# Recognition of a Blautia dehydratase-like protein by an antibody Fv

A phenylalanine projects from a strand of the target, a phosphomevalonate dehydratase small subunit-like domain-containing protein from Blautia, and meets the heavy chain of an antibody Fv. All structures and binding effects described here are computed rather than measured.

Target sequence: MTAFSVVEGSAFAEVLKEERGLSFWGGVDAQTGCVIDQRSKLCGQSLTGKILCMPQSKGSCSSTGILLEMIRVGIAPSGFILCKAEGILAMGAVIGQELYGVDVPVYTVERENYDRIQDHQIMKMKQGKIYVFEKGEEL

Starting Fv: VH: QVQLVESGPGRVKPSQTLSLTCTVSGDSIGFLKYQFNWIRQPAGKELEWIGRIRAGGVTNYNPSLKSRVTISVDRSKNEFSLTLNSVTAADTAVYFCGRTTYSGTTAYWGQGTLVTVSS VL: AIQMTQSPSTLSASVGDRVTITCRASQDVVDFLAWYQQKPGKAPKLLIYDANKLMSGVPTRFSGSGSGTEFTLTISSLQPDDFASYYCQQDFLLDTFGRGTKVEIK

A model of the two together, with the target as the first chain:
Amino acid sequence: MTAFSVVEGSAFAEVLKEERGLSFWGGVDAQTGCVIDQRSKLCGQSLTGKILCMPQSKGSCSSTGILLEMIRVGIAPSGFILCKAEGILAMGAVIGQELYGVDVPVYTVERENYDRIQDHQIMKMKQGKIYVFEKGEEL
Amino acid sequence: QVQLVESGPGRVKPSQTLSLTCTVSGDSIGFLKYQFNWIRQPAGKELEWIGRIRAGGVTNYNPSLKSRVTISVDRSKNEFSLTLNSVTAADTAVYFCGRTTYSGTTAYWGQGTLVTVSS
Amino acid sequence: AIQMTQSPSTLSASVGDRVTITCRASQDVVDFLAWYQQKPGKAPKLLIYDANKLMSGVPTRFSGSGSGTEFTLTISSLQPDDFASYYCQQDFLLDTFGRGTKVEIK
């Protein structure tokens, strides 16, 4: 499926799909990479190495710094899929790429394509495209 | 610069377990973002992908070997390991470890280690 | 599993020849196709990734083309260092290697 690259890069990981949006400031434990927002269905799950799908980020400027620190220590998500472009996560991903050489792609997709992505699917993100596979498929 | 080195016994008796370790140096950041592969090549034969470990500790194995293969990682030592159970002479090969680029292509290879399965 | 059919299995050529090696996938692998060079007793060396992208430090006489199910590695003017075995590999679904092409001196 076709996407728009807000921050280009590659990722290959399991999808975690958040229904409402997640703030990295206050919703994620920067020390563990785990979701701590009690309202999230992902609460208690680790974002480390996952592709996080959410309609949009619920974030403040502080979320950029949290994401960047998680990139520095190696516990960040592998990538992001959003319905709405926003600069807070994108800035953290760009700075992480420049400072640490770590790709954390940030793509947006049209709503129709976003709705076809399911929690726990496996995804490859590459060159503005998304390839989605079932969890049981060998990859 | 990234370097990978295989280590383990050069000889394993039939029906025993082959165990190899790949030590990664020159890059510790992003270990969970890269994919780390085991590949083997019997003498004079084609390359065979054994399996990988990737982001989140997820493993994927060649279906022909899946029942006998385990790949694991030790982040504190910057190592990943291969275990192959119930070996036979058909498992005699040079074993390589490798690391991918971010896009999933194996760009960095160890020099390989010969494992001979014989009595 | 995706089968990779590589041809020819052996190719005899002279220095300066244009060499073409083909690789066919049993299903669409998009551009998830790599080419490796391997010399006896050595690990494979990545030449081309994403079907047509040259690895840093690889001579420009090497080029890759194709997408989907058919791919080609071309050596525009064969050099003495290029006598080796060449493998294609898809990394779209698991990893599958071709059987290799040995490029020998004529």

Numbering runs sequentially along each chain and follows no antibody scheme. Binder residues are marked heavy or light, and all others belong to the target.

The phenylalanine, F12, lies against heavy Q35 and heavy R54. The light chain covers K124, K126, Y131 and F133, and both chains reach the target's tail, E138 and L139. Each mutant is made from the incumbent, the best design so far, and compared with it.

## CDR-H2 and the target's tail

For binding to the target, heavy A55->P is predicted to be harmful. The alanine in CDR-H2 rests against G49, whereas proline finds no lasting partner. The Fv shifts, and heavy K33 loses its hydrogen bonds to the backbone of S10, S78 and D103. Proline's constrained backbone may reshape the loop enough to unseat its neighbour.

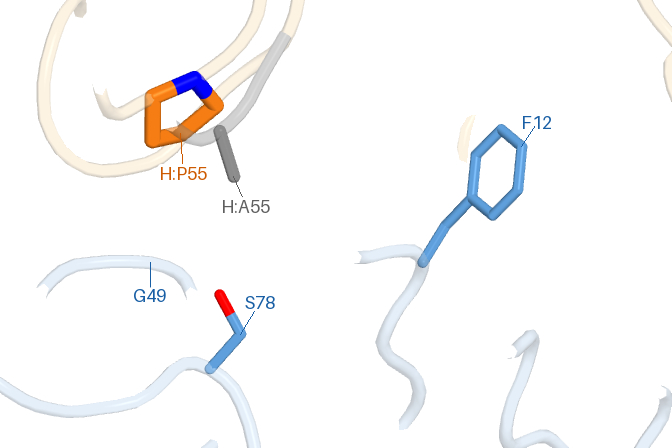
Heavy A55->P near target F12, G49 and S78, with the old side chain gray, the new one orange and target residues blue. Only one of the repeated predictions is pictured each time, with dashes for its possible hydrogen bonds; the text goes by what most predictions agree on, which may be fewer bonds.

If heavy N60->K is applied, binding is expected to fall sharply. This CDR-H2 asparagine sits against L139, and with lysine the Fv cannot be placed reliably. A positive charge might seem to suit the acidic tail, but the longer side chain may not fit.

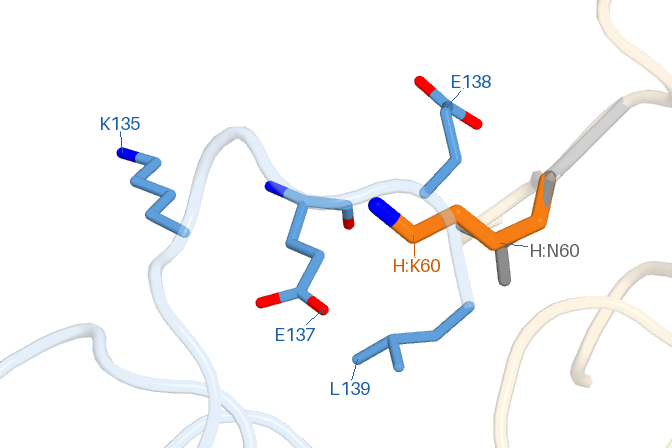
Heavy N60->K, laid onto the earlier design's pose, near target K135, E137, E138 and L139.

Swap in heavy R52->D and light K53->R, and the Fv ends up a far weaker predicted binder. Heavy R52 donates a hydrogen bond to the backbone of L139, while light K53 in CDR-L2 only grazes Q127. The mutant has no dependable binding geometry. Repulsion between aspartate and the acidic tail is plausible, although the mutations are not separated.

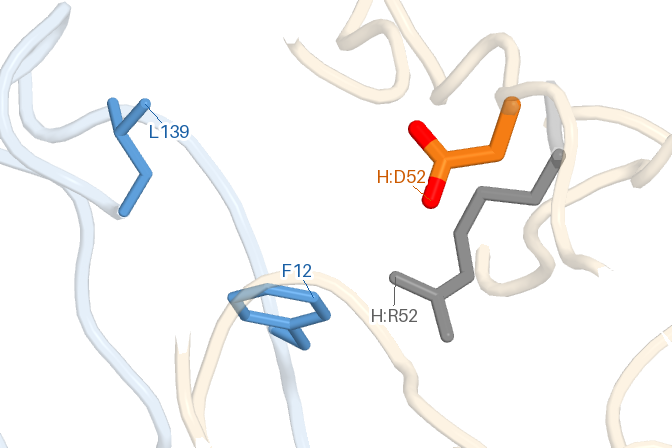
Heavy R52->D near target F12 and L139.

## CDR-H1, CDR-L1 and the flanks of the site

Predicted binding after heavy K33->R is better than that of the incumbent. In CDR-H1, lysine hydrogen-bonds to the backbone of S10, S78 and D103. Arginine keeps only the D103 bond and leans on V102, while heavy Y102 loses its bond to the G101 backbone. A guanidinium group suits backbone carbonyls, but these contacts do not explain the gain. The mutation is carried forward.

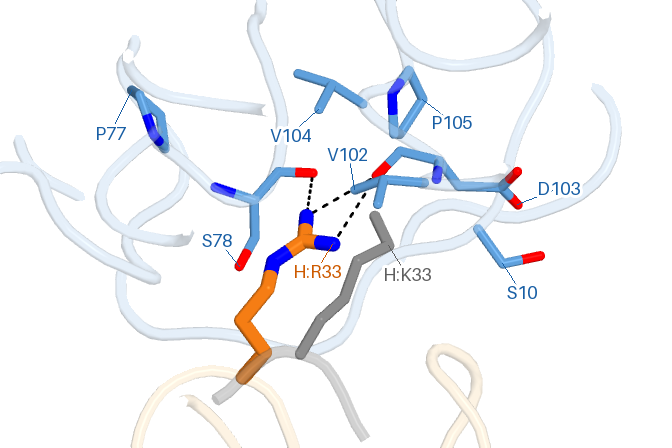
Heavy K33->R among target S10, S78, V102 and D103.

For binding to the target, heavy A55->F with light V30->D is computed to be beneficial. Heavy A55 has no steady partner in the incumbent, and the larger phenylalanine reaches T48 and G49. In CDR-L1, aspartate keeps valine's contact with Y131, adds a hydrogen bond to it and forms a salt bridge with K129. Heavy Y102 also regains its G101 bond. Either mutation could supply the benefit, and both join the incumbent.

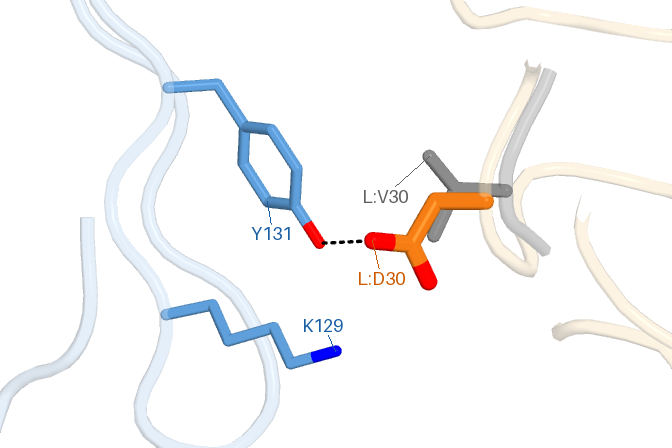
Light V30->D beside target K129 and Y131.

If light D30->E and light D91->S are applied, predicted binding stays about flat. Glutamate still touches Y131 but gives up the hydrogen bond and the K129 salt bridge, and heavy Y102 loses its contacts with G101, V102 and D103. In CDR-L3, light residue 91 bonds to K124 through its own backbone, which serine also does. The K129 bridge appears dispensable, unless serine compensates. The incumbent stands.

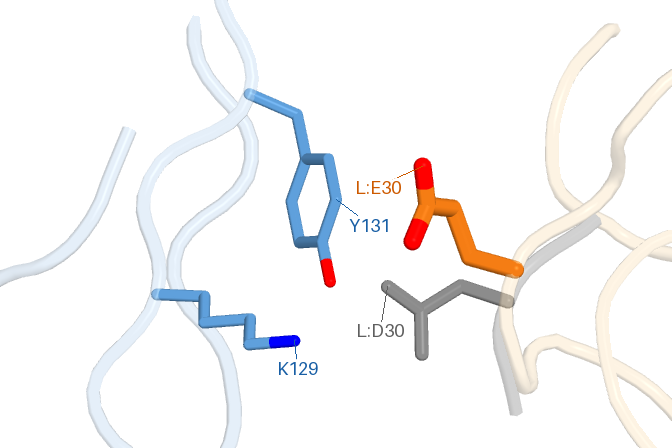
Light D30->E beside target K129 and Y131.

## Around target F12 and K126

Swap in heavy Q35->P and heavy Y102->S, and the modelled binder ends up much weaker. Proline in CDR-H1 abandons glutamine's contact with F12. In CDR-H3, tyrosine bonds to the G101 backbone and lies across V102 and D103, whereas the small serine touches S10 instead. Either loss could be responsible.

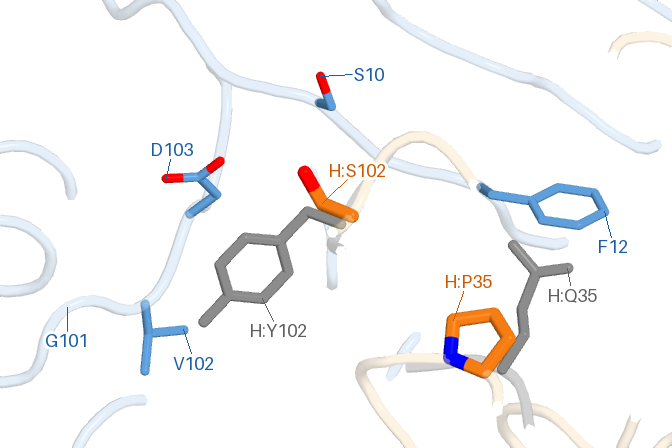
Heavy Y102->S and heavy Q35->P with target S10, F12, G101, V102 and D103.

Computed binding after light D50->T is far worse than the incumbent's. This CDR-L2 aspartate makes a salt bridge with K126 and a hydrogen bond to Q127. Threonine still touches K126 but makes neither, suggesting that the position needs polar, preferably acidic, pairing as well as contact.

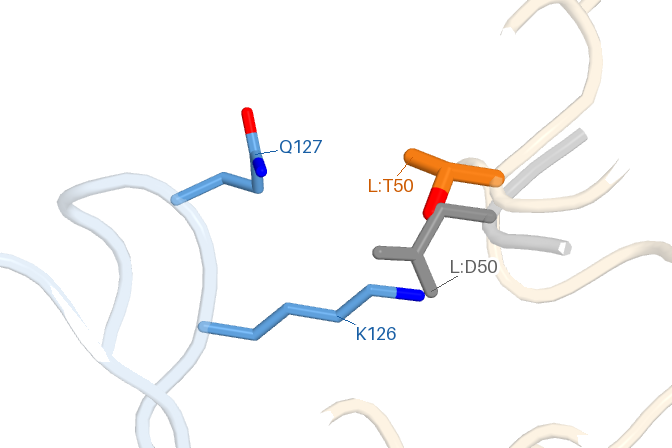
Light D50->T facing target K126 and Q127.

For binding to the target, heavy Q35->P alone is predicted to be very harmful. Its F12 contact disappears again, and new contacts from heavy F31 to T48 and I75 do not compensate. Proline also removes a backbone hydrogen-bond donor and may distort the local fold. This mutation could account for the earlier pair's decline without any contribution from heavy Y102->S.

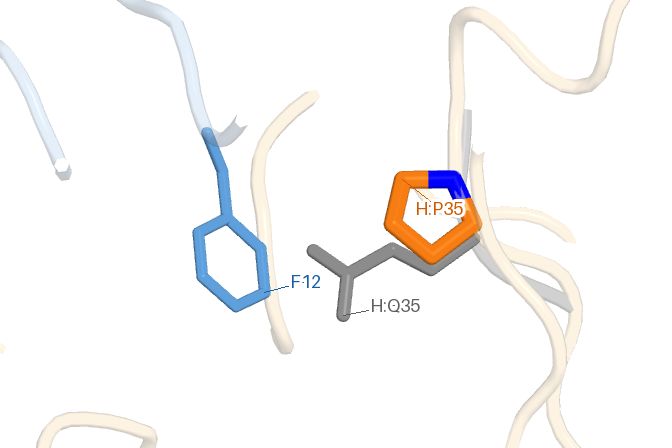
Heavy Q35->P beside target F12.

If heavy R54->G and light D31->N are applied, binding is expected to drop steeply. Glycine removes a CDR-H2 side chain that lies against F12, while asparagine in CDR-L1 trades a salt bridge with K126 for a hydrogen bond to Q127. Heavy Q35 also leaves F12, and heavy R52 and heavy N60 release L139. These wider losses hint at a loosened CDR-H2, but do not isolate the cause.

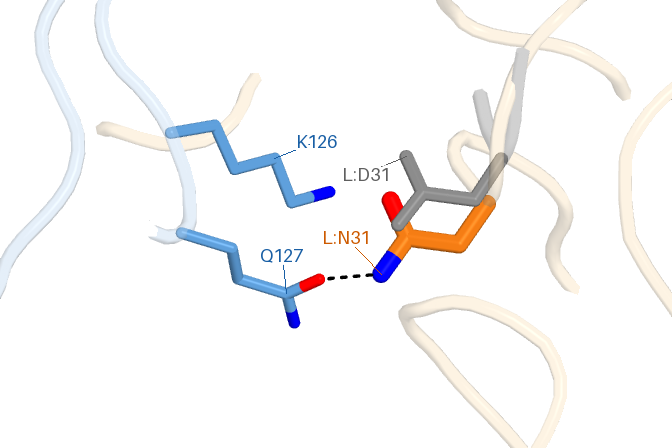
Light D31->N near target K126 and Q127.

Swap in heavy R52->K and light D50->R, and the prediction is a far weaker binder. No trustworthy pose emerges, so only the old contacts offer clues. Lysine may fail to reproduce the heavy R52 bond to the L139 backbone, and arginine at light 50 would confront K126 with a like charge.

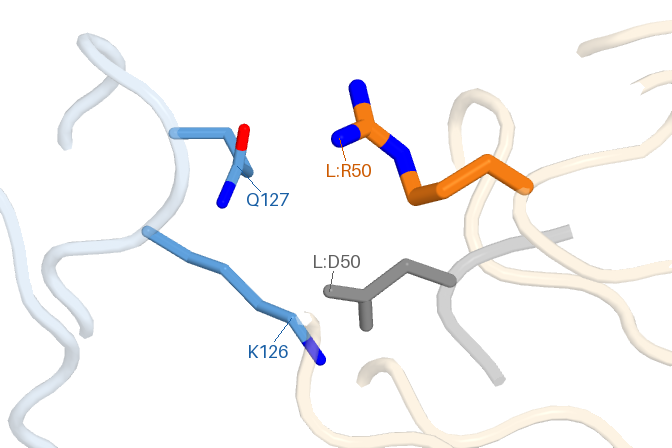
Light D50->R near target K126 and Q127.

Modelled binding after light D31->Q is on par with that of the incumbent, which is retained. Glutamine loses the K126 salt bridge and merely brushes Q127, while the backbone of heavy S103 picks up a hydrogen bond to K126. Of the two aspartates paired with this lysine, light D31 seems more replaceable than light D50. That turns suspicion toward heavy R54->G in the earlier pair, although glutamine is not asparagine.

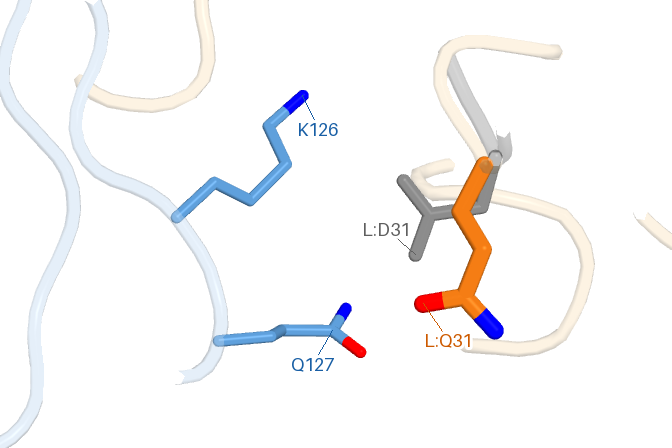
Light D31->Q near target K126 and Q127.

For binding to the target, heavy R54->G with heavy Y102->S is computed to be severely harmful. Glycine again forfeits the F12 contact. Serine exchanges tyrosine's hold on G101, V102 and D103 for hydrogen bonds with S10 and the F12 backbone. The new bonds apparently cannot replace two large side chains, though each mutation's share is unknown.

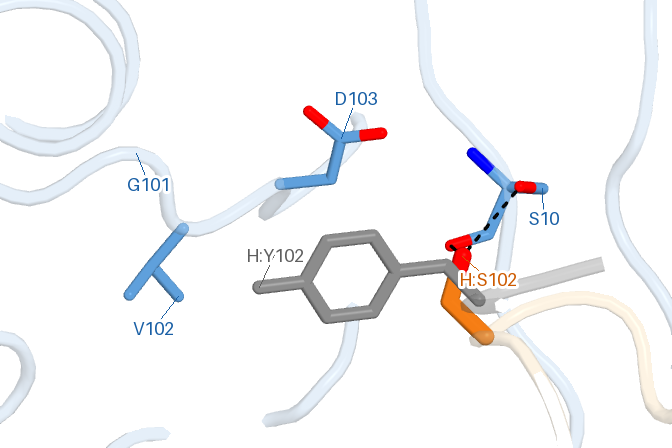
Heavy Y102->S among target S10, G101, V102 and D103.

If heavy Q35->I is applied, predicted binding goes down. Isoleucine touches F12 as glutamine does, so the contacts leave the loss unexplained. Its branched shape may fit less well, while the retained contact may be why it costs less than proline.

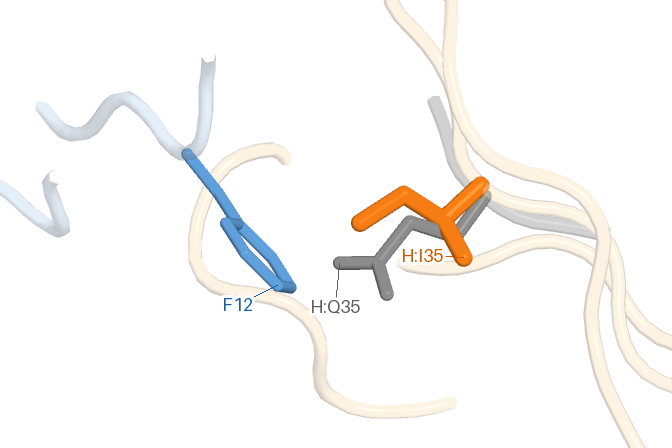
Heavy Q35->I beside target F12.

## The light chain over target Y131 and F133

Swap in light D30->Y and light L93->V, and the Fv ends up a stronger predicted binder. Tyrosine lies against Y131 without aspartate's hydrogen bond or K129 salt bridge, and the smaller valine in CDR-L3 keeps leucine's contacts with F133 and L139. Elsewhere, heavy F55 moves from T48 and G49 onto F12 and A13, light D31 gains a hydrogen bond to Q127, and heavy Y102 loses its G101 bond. Aromatic packing, a closer fit or both may explain the gain. The pair is kept.

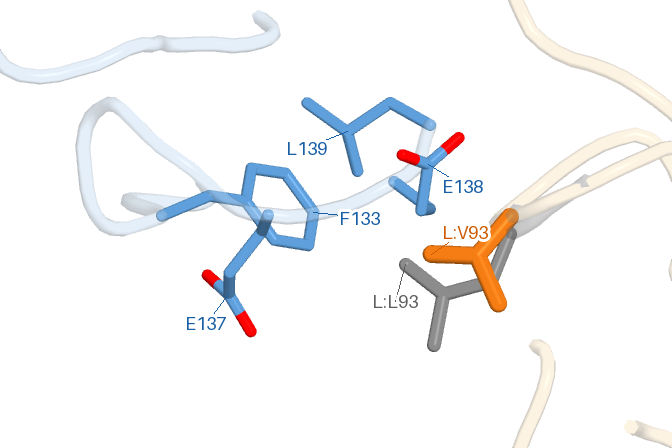
Light L93->V near target F133, E137, E138 and L139.

## The whole interface

The best design combines heavy K33->R, heavy A55->F, light V30->Y and light L93->V, and is predicted to bind far better than the starting Fv.

Final Fv: VH: QVQLVESGPGRVKPSQTLSLTCTVSGDSIGFLRYQFNWIRQPAGKELEWIGRIRFGGVTNYNPSLKSRVTISVDRSKNEFSLTLNSVTAADTAVYFCGRTTYSGTTAYWGQGTLVTVSS VL: AIQMTQSPSTLSASVGDRVTITCRASQDVYDFLAWYQQKPGKAPKLLIYDANKLMSGVPTRFSGSGSGTEFTLTISSLQPDDFASYYCQQDFVLDTFGRGTKVEIK

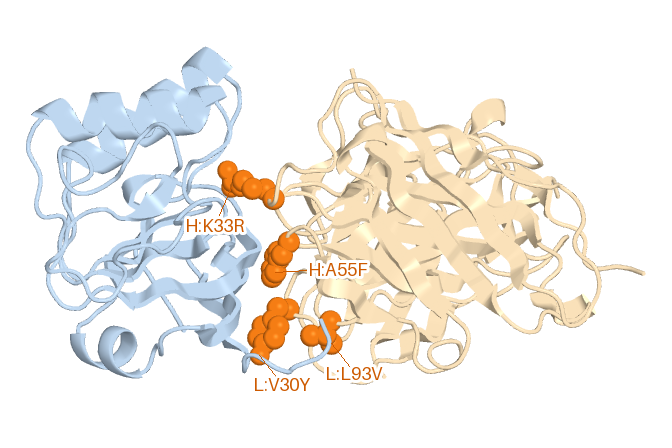
The final complex, with the target pale blue, the binder pale orange and side chains that differ from the start as orange spheres.

The predictions favor surrounding F12 with glutamine at heavy 35 and, less certainly, arginine at heavy 54 and phenylalanine at heavy 55. They favor aspartate at light 50 opposite K126, arginine at heavy 33 against the backbone near D103, and asparagine at heavy 60 beside the tail. Paired mutations lend weaker support to arginine at heavy 52, tyrosines at heavy 102 and light 30, and a compact hydrophobic residue at light 93. Light F32 and light F92 provide aromatic cover for Y131, but are untested.

The changes to avoid, by these predictions, are proline at heavy 35 or 55, isoleucine at heavy 35, lysine at heavy 60, loss of the acid at light 50 and probably glycine at heavy 54. The salt bridges from light 30 and light 31 appear optional.